Researcher: The site on the chemotaxis protein CheW mixes greasy side chains with acidic ones and exposed backbone. How can a nanobody cover the nonpolar parts while giving the polar groups partners to replace water?

The CheW target is: MLFLLFRLGDDCYALDCARVVEILPLLAIKKMLQAPPGIAGMLNYHGSLVPIVDLSEVALGRPAEARLSTRIVLARHGEEGREPTLFGMIAENATETLRCEPADFEFREGASNAHPGPLLAGPHGPVQRMDISGLLPASVNAFLSGQPAVR

The starting nanobody is: QVQLVETGGGLVQAGGSLRLSCAASGRTFSNSTMAWFRQAPGTEREFVALINSGGRTRYADSVKGRFVISRDNDKNMAYLQMNSLKSEDTAIYYCGAFPVPINVTNPNLDFYDYWGQGTQVTVSS

Structure prediction before any mutation:
């Protein structure tokens, strides 16, 4: 399986690429003056406006650092059997991938801070496995899923 | 999906101690950041402490050194040990859950999807 590596503060994560559409450089994002917390704005992706979540803002309460290694990860949001929507996530240090099996993740005691769930020995220390499913809080998911219809 | 129930509130003299408990039911507790917030009459709900799914903690400056947050994932419990209580600590204490499997340190109440009903803590002079 292919995983995208990224950071939130001092912690490293491996995101399952199964729902990842594309990894973009940190492009200019149109800010929304009335965006809910955690939404950085909208990106024009091939003529469609795509909402962009700032993962550092959601997890840490601060914007992602605008470094060359910061990327926009485009992914599909929604469950199988429903119409998926396209969204983006700003993720720091999102420049490396890791090919491994899910069974290669293991817990490490005393070597790092405790992590929720399985850990993998990564190129730069322990890495926690993640799926896009359930990554975001309900307020962010509600924004991504629903726009009021013009009537 | 997650129900939260706080217990352990009550009346205590200044300088005393209380231990609050938050029982979680429903979906997996171990994937959530758990937090305590409090609200005194006429004020906004304010952050007290959090413990994320990885066990990292954060405290409001007003309680740092006096309160200790902990969790027991086997029992689906979060705890707030409150020591050296002051009259300023009098409030309704709410347990909240940020239900994502990452190491959250964000105290913004808007991201906590689940809340308990609250438990009253009253510190007498």
């Amino acid at each position: 399986m292919l995983f995208l590596l990224f950071r939130l503060g001092d912690d490293c994560y491996a995101l399952d690429c199964a729902r990842v559409v594309e990894i973009l450089p940190l492009l200019a994002i149109k800010k929304m003056l009335q965006a809910p917390p955690g939404i950085a704005g909208m990106l024009n992706y091939h003529g469609s406006l795509v909402p962009i979540v700032d993962l550092s803002e959601v997890a840490l309460g601060r914007p992602a650092e605008a470094r060359l290694s910061t990327r926009i990860v485009l992914a599909r949001h929604g469950e199988e059997g429903r119409e998926p929507t396209l969204f983006g996530m700003i993720a720091e240090n999102a420049t490396e991938t890791l090919r491994c099996e899910p069974a290669d993740f293991e817990f490490r005691e005393g070597a790092s801070n405790a992590h929720p769930g399985p850990l993998l020995a990564g190129p730069h220390g322990p890495v926690q496995r993640m799926d896009i499913s359930g990554l975001l809080p309900a307020s962010v998911n509600a924004f991504l899923s629903g726009q009021p219809a013009v009537r | 999906q997650v129900q939260l129930v706080e217990t352990g509130g009550g009346l205590v003299q200044a300088g005393g101690s209380l231990r609050l408990s938050c029982a979680a039911s429903g979906r997996t507790f171990s994937n959530s950041t758990m937090a305590w917030f409090r609200q005194a009459p006429g004020t906004e709900r304010e952050f007290v402490a959090l413990i994320n799914s990885g066990g990292r903690t954060r405290y409001a400056d007003s309680v740092k050194g006096r309160f200790v947050i902990s969790r027991d994932n086997d029992k689906n419990m979060a705890y707030l040990q409150m020591n050296s209580l002051k009259s300023e600590d009098t409030a309704i204490y709410y347990c909240g859950a940020f239900p994502v499997p990452i190491n959250v340190t964000n105290p913004n109440l808007d991201f906590y999807d689940y809340w308990g009903q609250g438990t009253q803590v009253t510190v007498s002079s």

Modeller: All structures and binding effects here come from computation rather than measurement. Numbering runs sequentially along each chain, without an antibody scheme. Replacements are always in the nanobody, and each candidate is compared with the parent, the best design so far.

Researcher: Take serine in place of Arg56, which forms a salt bridge with target Asp11, and tyrosine in place of Phe98, which rests on target Pro137. How does that stack up against the parent?

Modeller: Roughly level in predicted binding, so the parent stays. The salt bridge goes, while Tyr98 keeps Pro137 and hydrogen-bonds to the backbone of target Val58. The changes may cancel, or neither may matter much.

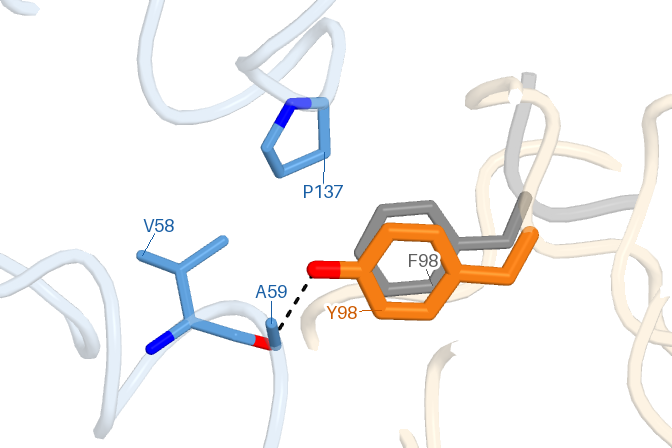
Tyrosine in place of Phe98 near Val58, Ala59 and Pro137, with the old side chain gray, the new one orange and target residues blue. The close-ups each come from a single predicted structure, whose polar contacts are dashed; the description keeps to bonds found in a majority of the models.

Researcher: Consider serine in place of Gly54, isoleucine in place of Thr105 and alanine in place of Asp110. The old residues respectively graze target Ala114, bond backbone to backbone with Ala59 and touch Pro37. How well does this bind?

Modeller: Probably better than before, and it becomes the parent. Ser54 settles against Ala114, Ile105 keeps the backbone bond and adds target Leu60, and Ala110 still meets Pro37. Extra nonpolar burial may help, though no replacement is isolated.

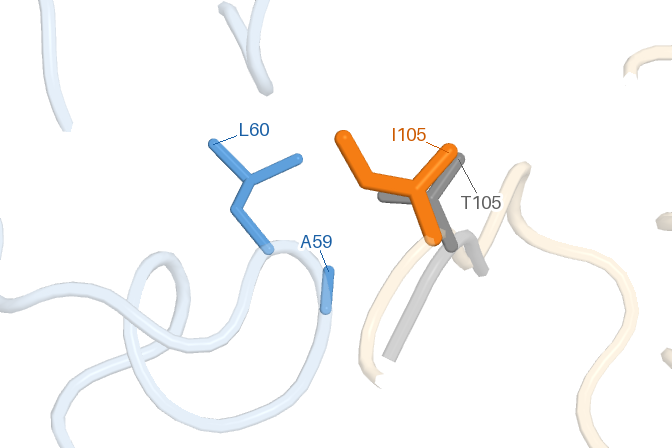
Isoleucine in place of Thr105, beside target Ala59 and Leu60.

Researcher: Ser53 in CDR2 touches target Pro116, and Asp113 in CDR3 hydrogen-bonds to the backbone of target Ala138. Does glutamate in place of Ser53, with alanine in place of Asp113, compromise binding?

Modeller: Yes, severely in the prediction. No reliable bound arrangement emerges, so contacts cannot tell us which replacement is responsible.

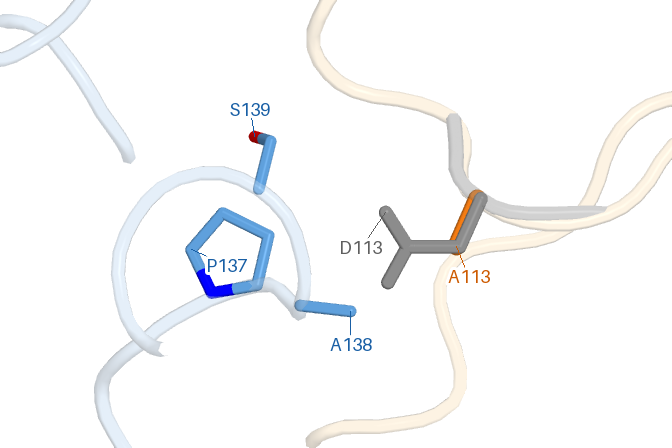
Alanine in place of Asp113, laid onto the parent's pose near target Pro137, Ala138 and Ser139.

Researcher: What about arginine in place of Ser53, by target Pro116, and phenylalanine in place of Ile102, which lies against target Leu8, Tyr13 and Met130? Is binding tighter?

Modeller: Yes, it is predicted to be tighter, and both carry forward. Arg53 hydrogen-bonds to the Pro116 backbone. Phe102 keeps the old contacts and reaches target Val58, Ala59 and Leu135, plausibly filling a hydrophobic pocket that isoleucine leaves partly empty.

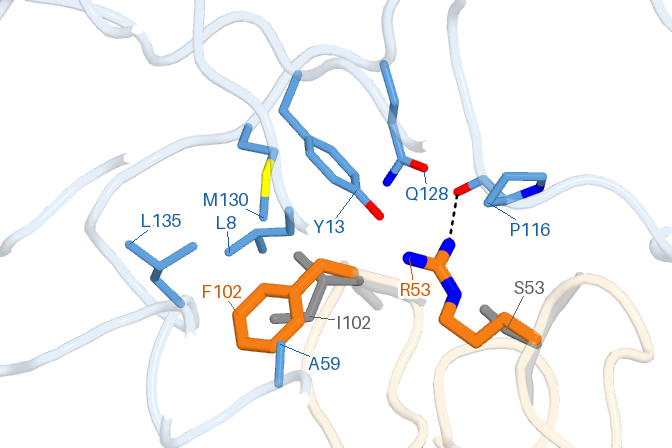
Phenylalanine in place of Ile102 and arginine in place of Ser53, with target Leu8, Tyr13, Pro116, Met130 and Leu135.

Researcher: Pro99 has no lasting contact, while Phe111 covers target Pro37, Gly38, Val58, Pro137 and Val140. Is binding enhanced by arginine in place of Pro99 and methionine in place of Phe111?

Modeller: No, the model has it diminished. Arg99 only brushes target Leu136, and Met111 retains just Pro37 and Val58. A flexible chain probably covers this patch less well than a flat ring.

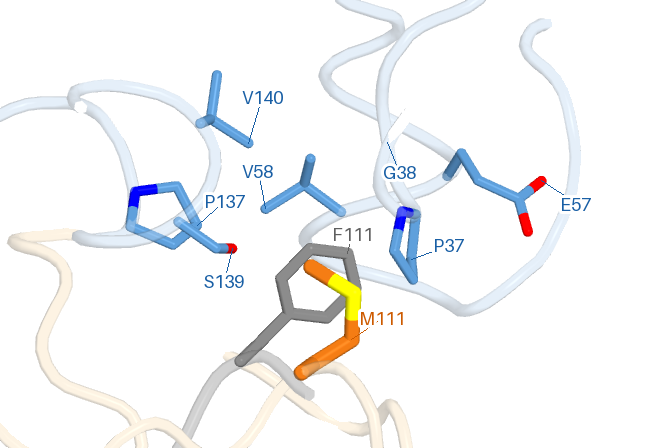
Methionine in place of Phe111, among target Pro37, Val58, Pro137 and Val140.

Researcher: Take glutamine in place of Arg53, which bonds to target Pro116, and leucine in place of the noncontacting Pro99. Is this a worse binder?

Modeller: No, it is expected to bind better and becomes the parent. Gln53 gives up the hydrogen bond and skims target Asn113 and Ala114, while Leu99 skims Leu136 and Pro137. Such faint contacts don't explain the gain.

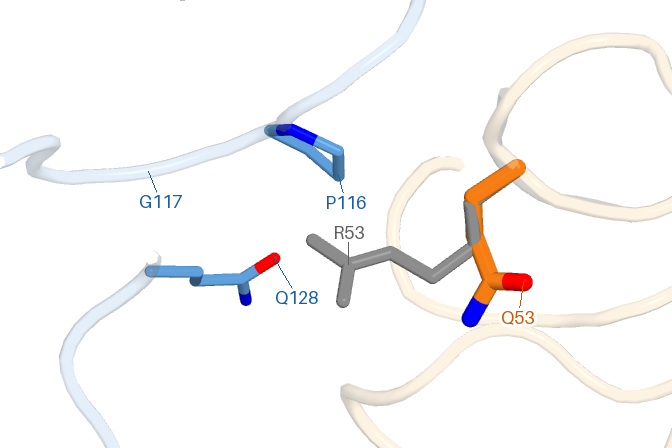
Glutamine in place of Arg53, near target Pro116, Gly117 and Gln128.

Researcher: Consider aspartate in place of Asn31, glutamine in place of Arg56 and glutamate in place of Tyr112. Asn31 grazes target Pro116, Arg56 pairs with Asp11, and Tyr112 has no regular partner. How does this compare?

Modeller: It falls far behind the parent in the prediction, with no dependable complex. Each replacement makes the nanobody more negative, which might be unfavorable near CheW's acidic groups, but that is conjecture.

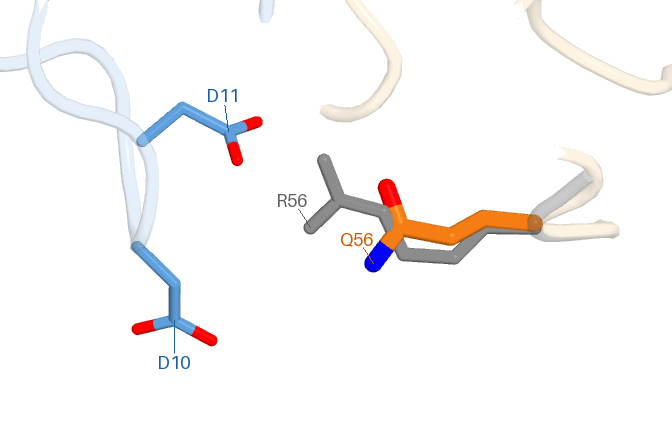
Glutamine in place of Arg56, laid onto the parent's pose near target Asp10 and Asp11.

Researcher: Now histidine in place of Pro101, tyrosine in place of Asn106 and histidine in place of Asp113. On CheW, Pro101 bonds through its backbone to Gln128 and touches Met130 and Leu135. Asn106 hydrogen-bonds to the Glu57, Val58 and Ala59 backbone, and Asp113 to Ala138 and Ser139. How well does it bind?

Modeller: Probably far less well. His101 trades Gln128 and Leu135 for target Gly134, Tyr106 loses the bonds to Glu57 and Val58, and His113 touches its neighbors without bonding. The combined loss of polar pairings is a likely cause.

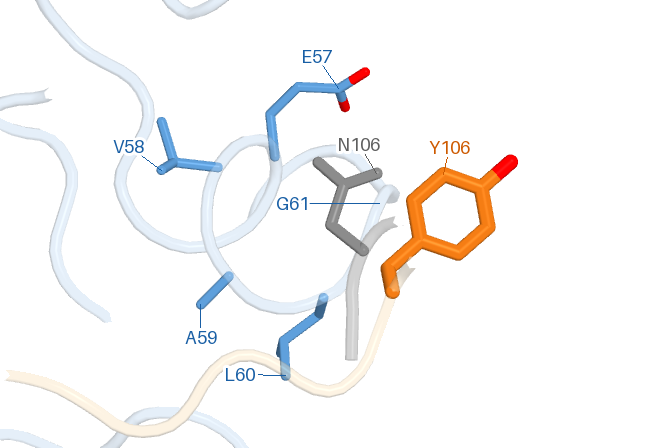
Tyrosine in place of Asn106, along target Glu57 to Gly61.

Researcher: Does tyrosine in place of Arg56, the partner of target Asp11, with threonine in place of Asp113, the partner of Ala138 and Ser139, compromise binding?

Modeller: No, predicted binding about matches the parent, which stays. Tyr56 finds no stable contact, and Thr113 merely leans on Ala138. Neither the salt bridge nor those hydrogen bonds appear essential.

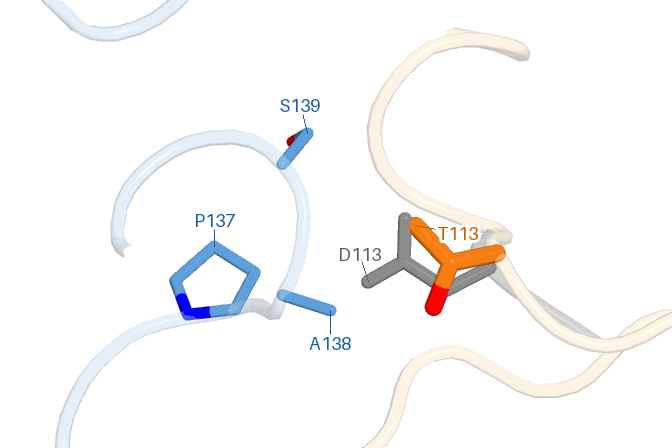
Threonine in place of Asp113, beside target Pro137, Ala138 and Ser139.

Researcher: Take serine in place of Asn31, at the edge of target Pro116, and isoleucine in place of Phe102, in the pocket by target Leu8 and Tyr13. Does that bind more tightly?

Modeller: No, modelled binding is weaker. Ser31 loses its faint contact, and Ile102 no longer reaches target Val58, Ala59 or Leu135. That supports the idea that the ring fills the pocket better.

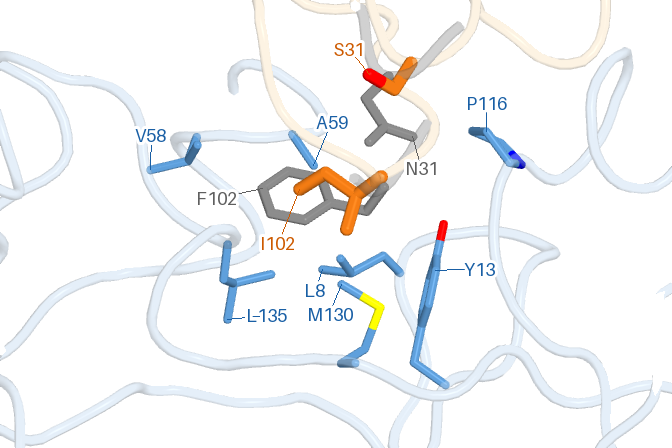
Isoleucine in place of Phe102 and serine in place of Asn31, with target Leu8, Tyr13, Val58, Pro116 and Leu135.

Researcher: Val104 touches target Ala59, and Phe111 spans the patch between target Pro37 and Pro137. Is binding enhanced by alanine in place of Val104 and aspartate in place of Phe111?

Modeller: No, it is predicted to be greatly diminished. Ala104 still meets Ala59, but Asp111 only grazes Pro37, Pro137 and Ser139. A short, charged side chain probably leaves the patch uncovered and is costly to strip of water.

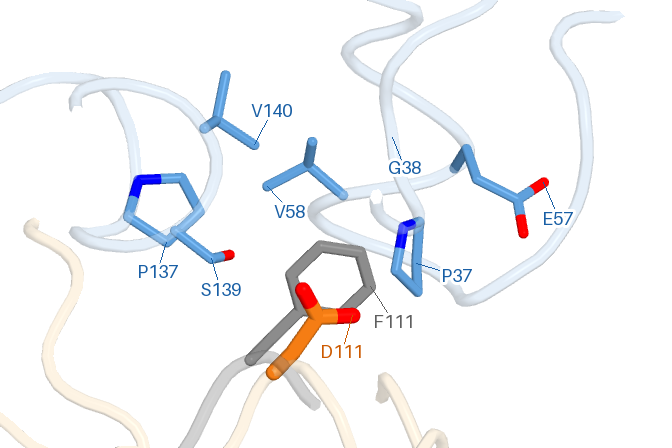
Aspartate in place of Phe111, near target Pro37, Val58, Pro137 and Ser139.

Researcher: Consider valine in place of Phe98, now against target Val58 and Pro137, and phenylalanine in place of Pro101, by target Gln128, Met130 and Leu135. Is this a worse binder?

Modeller: Yes, it is expected to bind worse. Val98 loses Val58, and Phe101 exchanges Gln128 and Leu135 for target Gly134. The nanobody's Phe111 also loses Pro137 and Val140, suggesting that CDR3 sits differently.

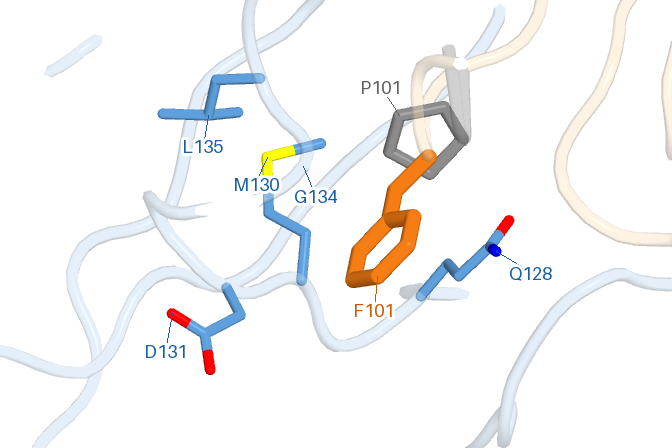
Phenylalanine in place of Pro101, near target Gln128, Met130, Gly134 and Leu135.

Researcher: How does arginine in place of Leu99, which skims target Leu136 and Pro137, with glycine in place of the pocket residue Phe102, stack up?

Modeller: Far behind in predicted binding, with no trustworthy placement on CheW. Glycine would empty the pocket and loosen the loop, although the arginine may contribute too.

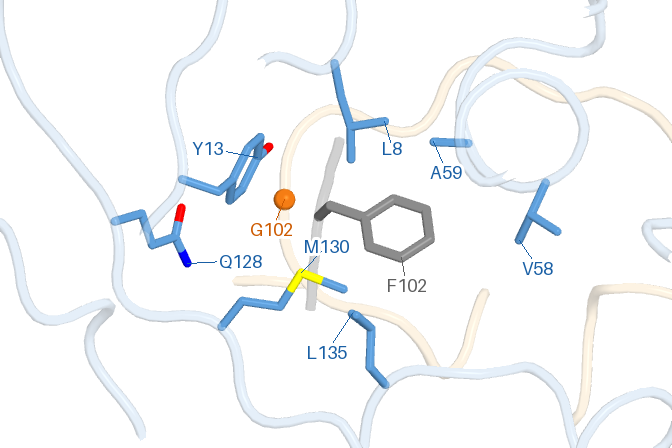
Glycine in place of Phe102, with target Leu8, Tyr13, Val58, Met130 and Leu135.

Researcher: Take glycine in place of Ser54, isoleucine in place of Phe102 and threonine in place of Ile105. The old residues contact target Ala114, the pocket and Leu60, respectively. How well does this bind?

Modeller: Probably much less well. Gly54 hardly reaches Ala114, Ile102 holds only target Tyr13 and Met130, and Thr105 loses Leu60. The drop exceeds that of the earlier return to Ile102, suggesting that Ser54, Ile105 or both help.

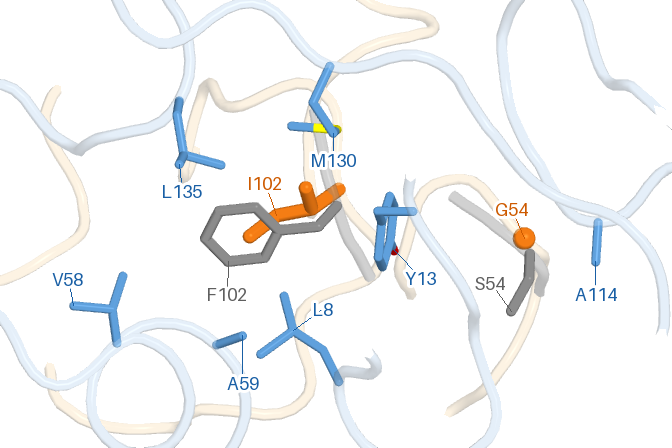
Isoleucine in place of Phe102 and glycine in place of Ser54, with target Leu8, Tyr13, Ala114 and Met130.

Researcher: Now lysine in place of Asn108, valine in place of Phe111 and glutamate in place of Asp113. Asn108 brushes target Pro37, Phe111 covers the patch there, and Asp113 bonds to Ala138 and Ser139. Is binding compromised?

Modeller: Yes, according to the prediction. Lys108 gains a salt bridge with target Glu57 and a bond to the Gly61 backbone, and Glu113 still bonds to both partners. But Val111 only skims Pro37, and the lost coverage seems to outweigh the polar gains.

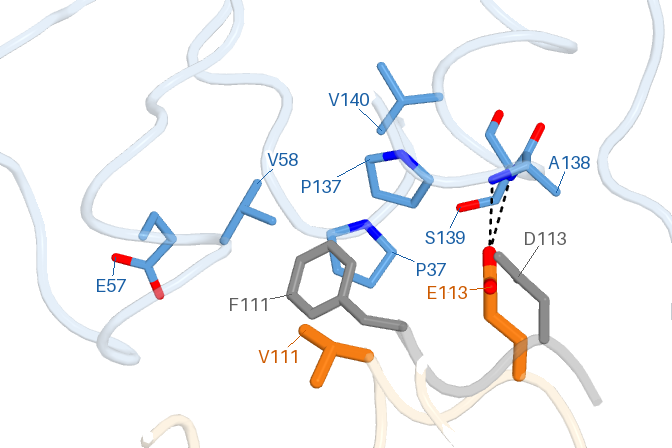
Valine in place of Phe111 and glutamate in place of Asp113, with target Pro37, Val58, Pro137, Ala138 and Ser139.

Researcher: Consider leucine in place of Phe98, glycine in place of Pro101 and alanine in place of Val104. On CheW, Phe98 meets Val58 and Pro137, Pro101 meets Gln128, Met130 and Leu135, and Val104 meets Ala59. Is binding tighter?

Modeller: No, computed binding is weaker. Leu98 loses Val58, Ala104 keeps Ala59, and Gly101 bonds instead to the backbone of target Gly134 and Leu135. The nanobody's Asn103 and Asn106 also lose hydrogen bonds to Asp11 and Ala59, so proline may help hold the loop's shape.

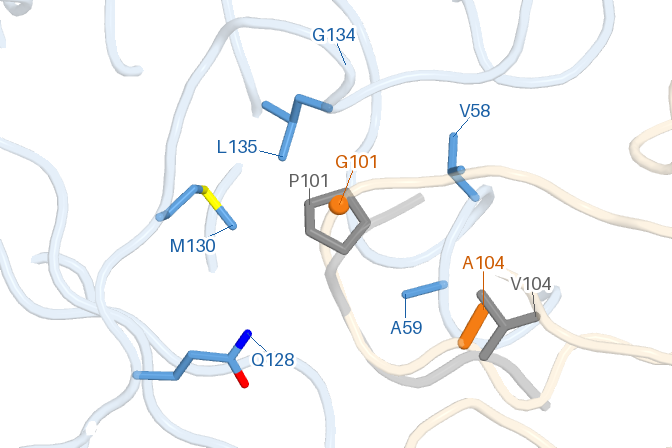
Glycine in place of Pro101 and alanine in place of Val104, with target Ala59, Gln128, Met130, Gly134 and Leu135.

Researcher: Is binding enhanced by lysine in place of Arg56, opposite target Asp11, and glutamine in place of Phe111, over the Pro37 patch?

Modeller: No, the prediction has it diminished. Lys56 makes no persistent contact, and Gln111 retains only Pro37. Since other candidates tolerate losing the salt bridge, the missing ring is the likelier cause.

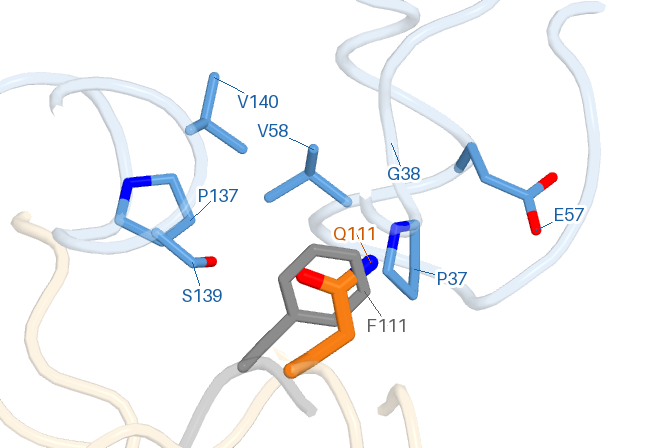
Glutamine in place of Phe111, among target Pro37, Val58, Pro137 and Val140.

Researcher: Which design comes out best overall?

Modeller: The parent carrying Gln53, Ser54, Leu99, Phe102, Ile105 and Ala110. It is predicted to bind far better than the start, with a confidently modelled interface.

Its sequence is: QVQLVETGGGLVQAGGSLRLSCAASGRTFSNSTMAWFRQAPGTEREFVALINQSGRTRYADSVKGRFVISRDNDKNMAYLQMNSLKSEDTAIYYCGAFLVPFNVINPNLAFYDYWGQGTQVTVSS

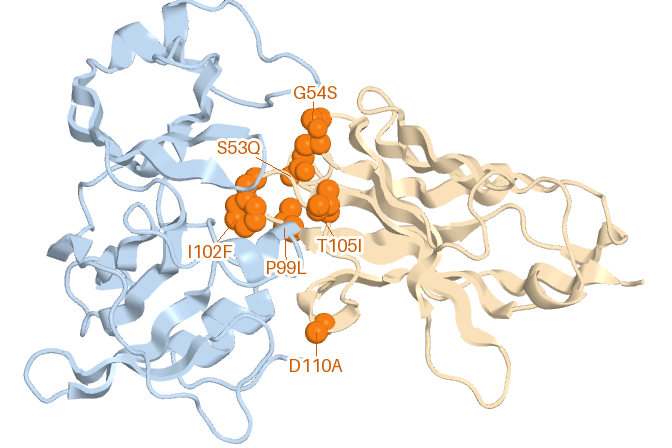
The final complex, with CheW pale blue, the nanobody pale orange and side chains that differ from the start as orange spheres.

Researcher: So what does CheW want from a binder?

Modeller: The predictions favor a CDR3 with two aromatic anchors: Phe102 in the pocket lined by target Leu8, Tyr13, Met130 and Leu135, and Phe111 across target Pro37, Val58, Pro137 and Val140. They also favor keeping a ring at nanobody position 98, proline at 101, a hydrophobic side chain at 105 against target Leu60, and Asn103 and Asn106 to pair with target Asp11 and the backbone around Val58. Those preferences are less certain, because replacements come in groups and Asn103 is never varied.

The nanobody's Arg56 salt bridge and Asp113 hydrogen bonds look more negotiable. The predictions argue against shrinking either anchor, putting a polar or charged group at 111, or counting on a new salt bridge to repay lost hydrophobic contact.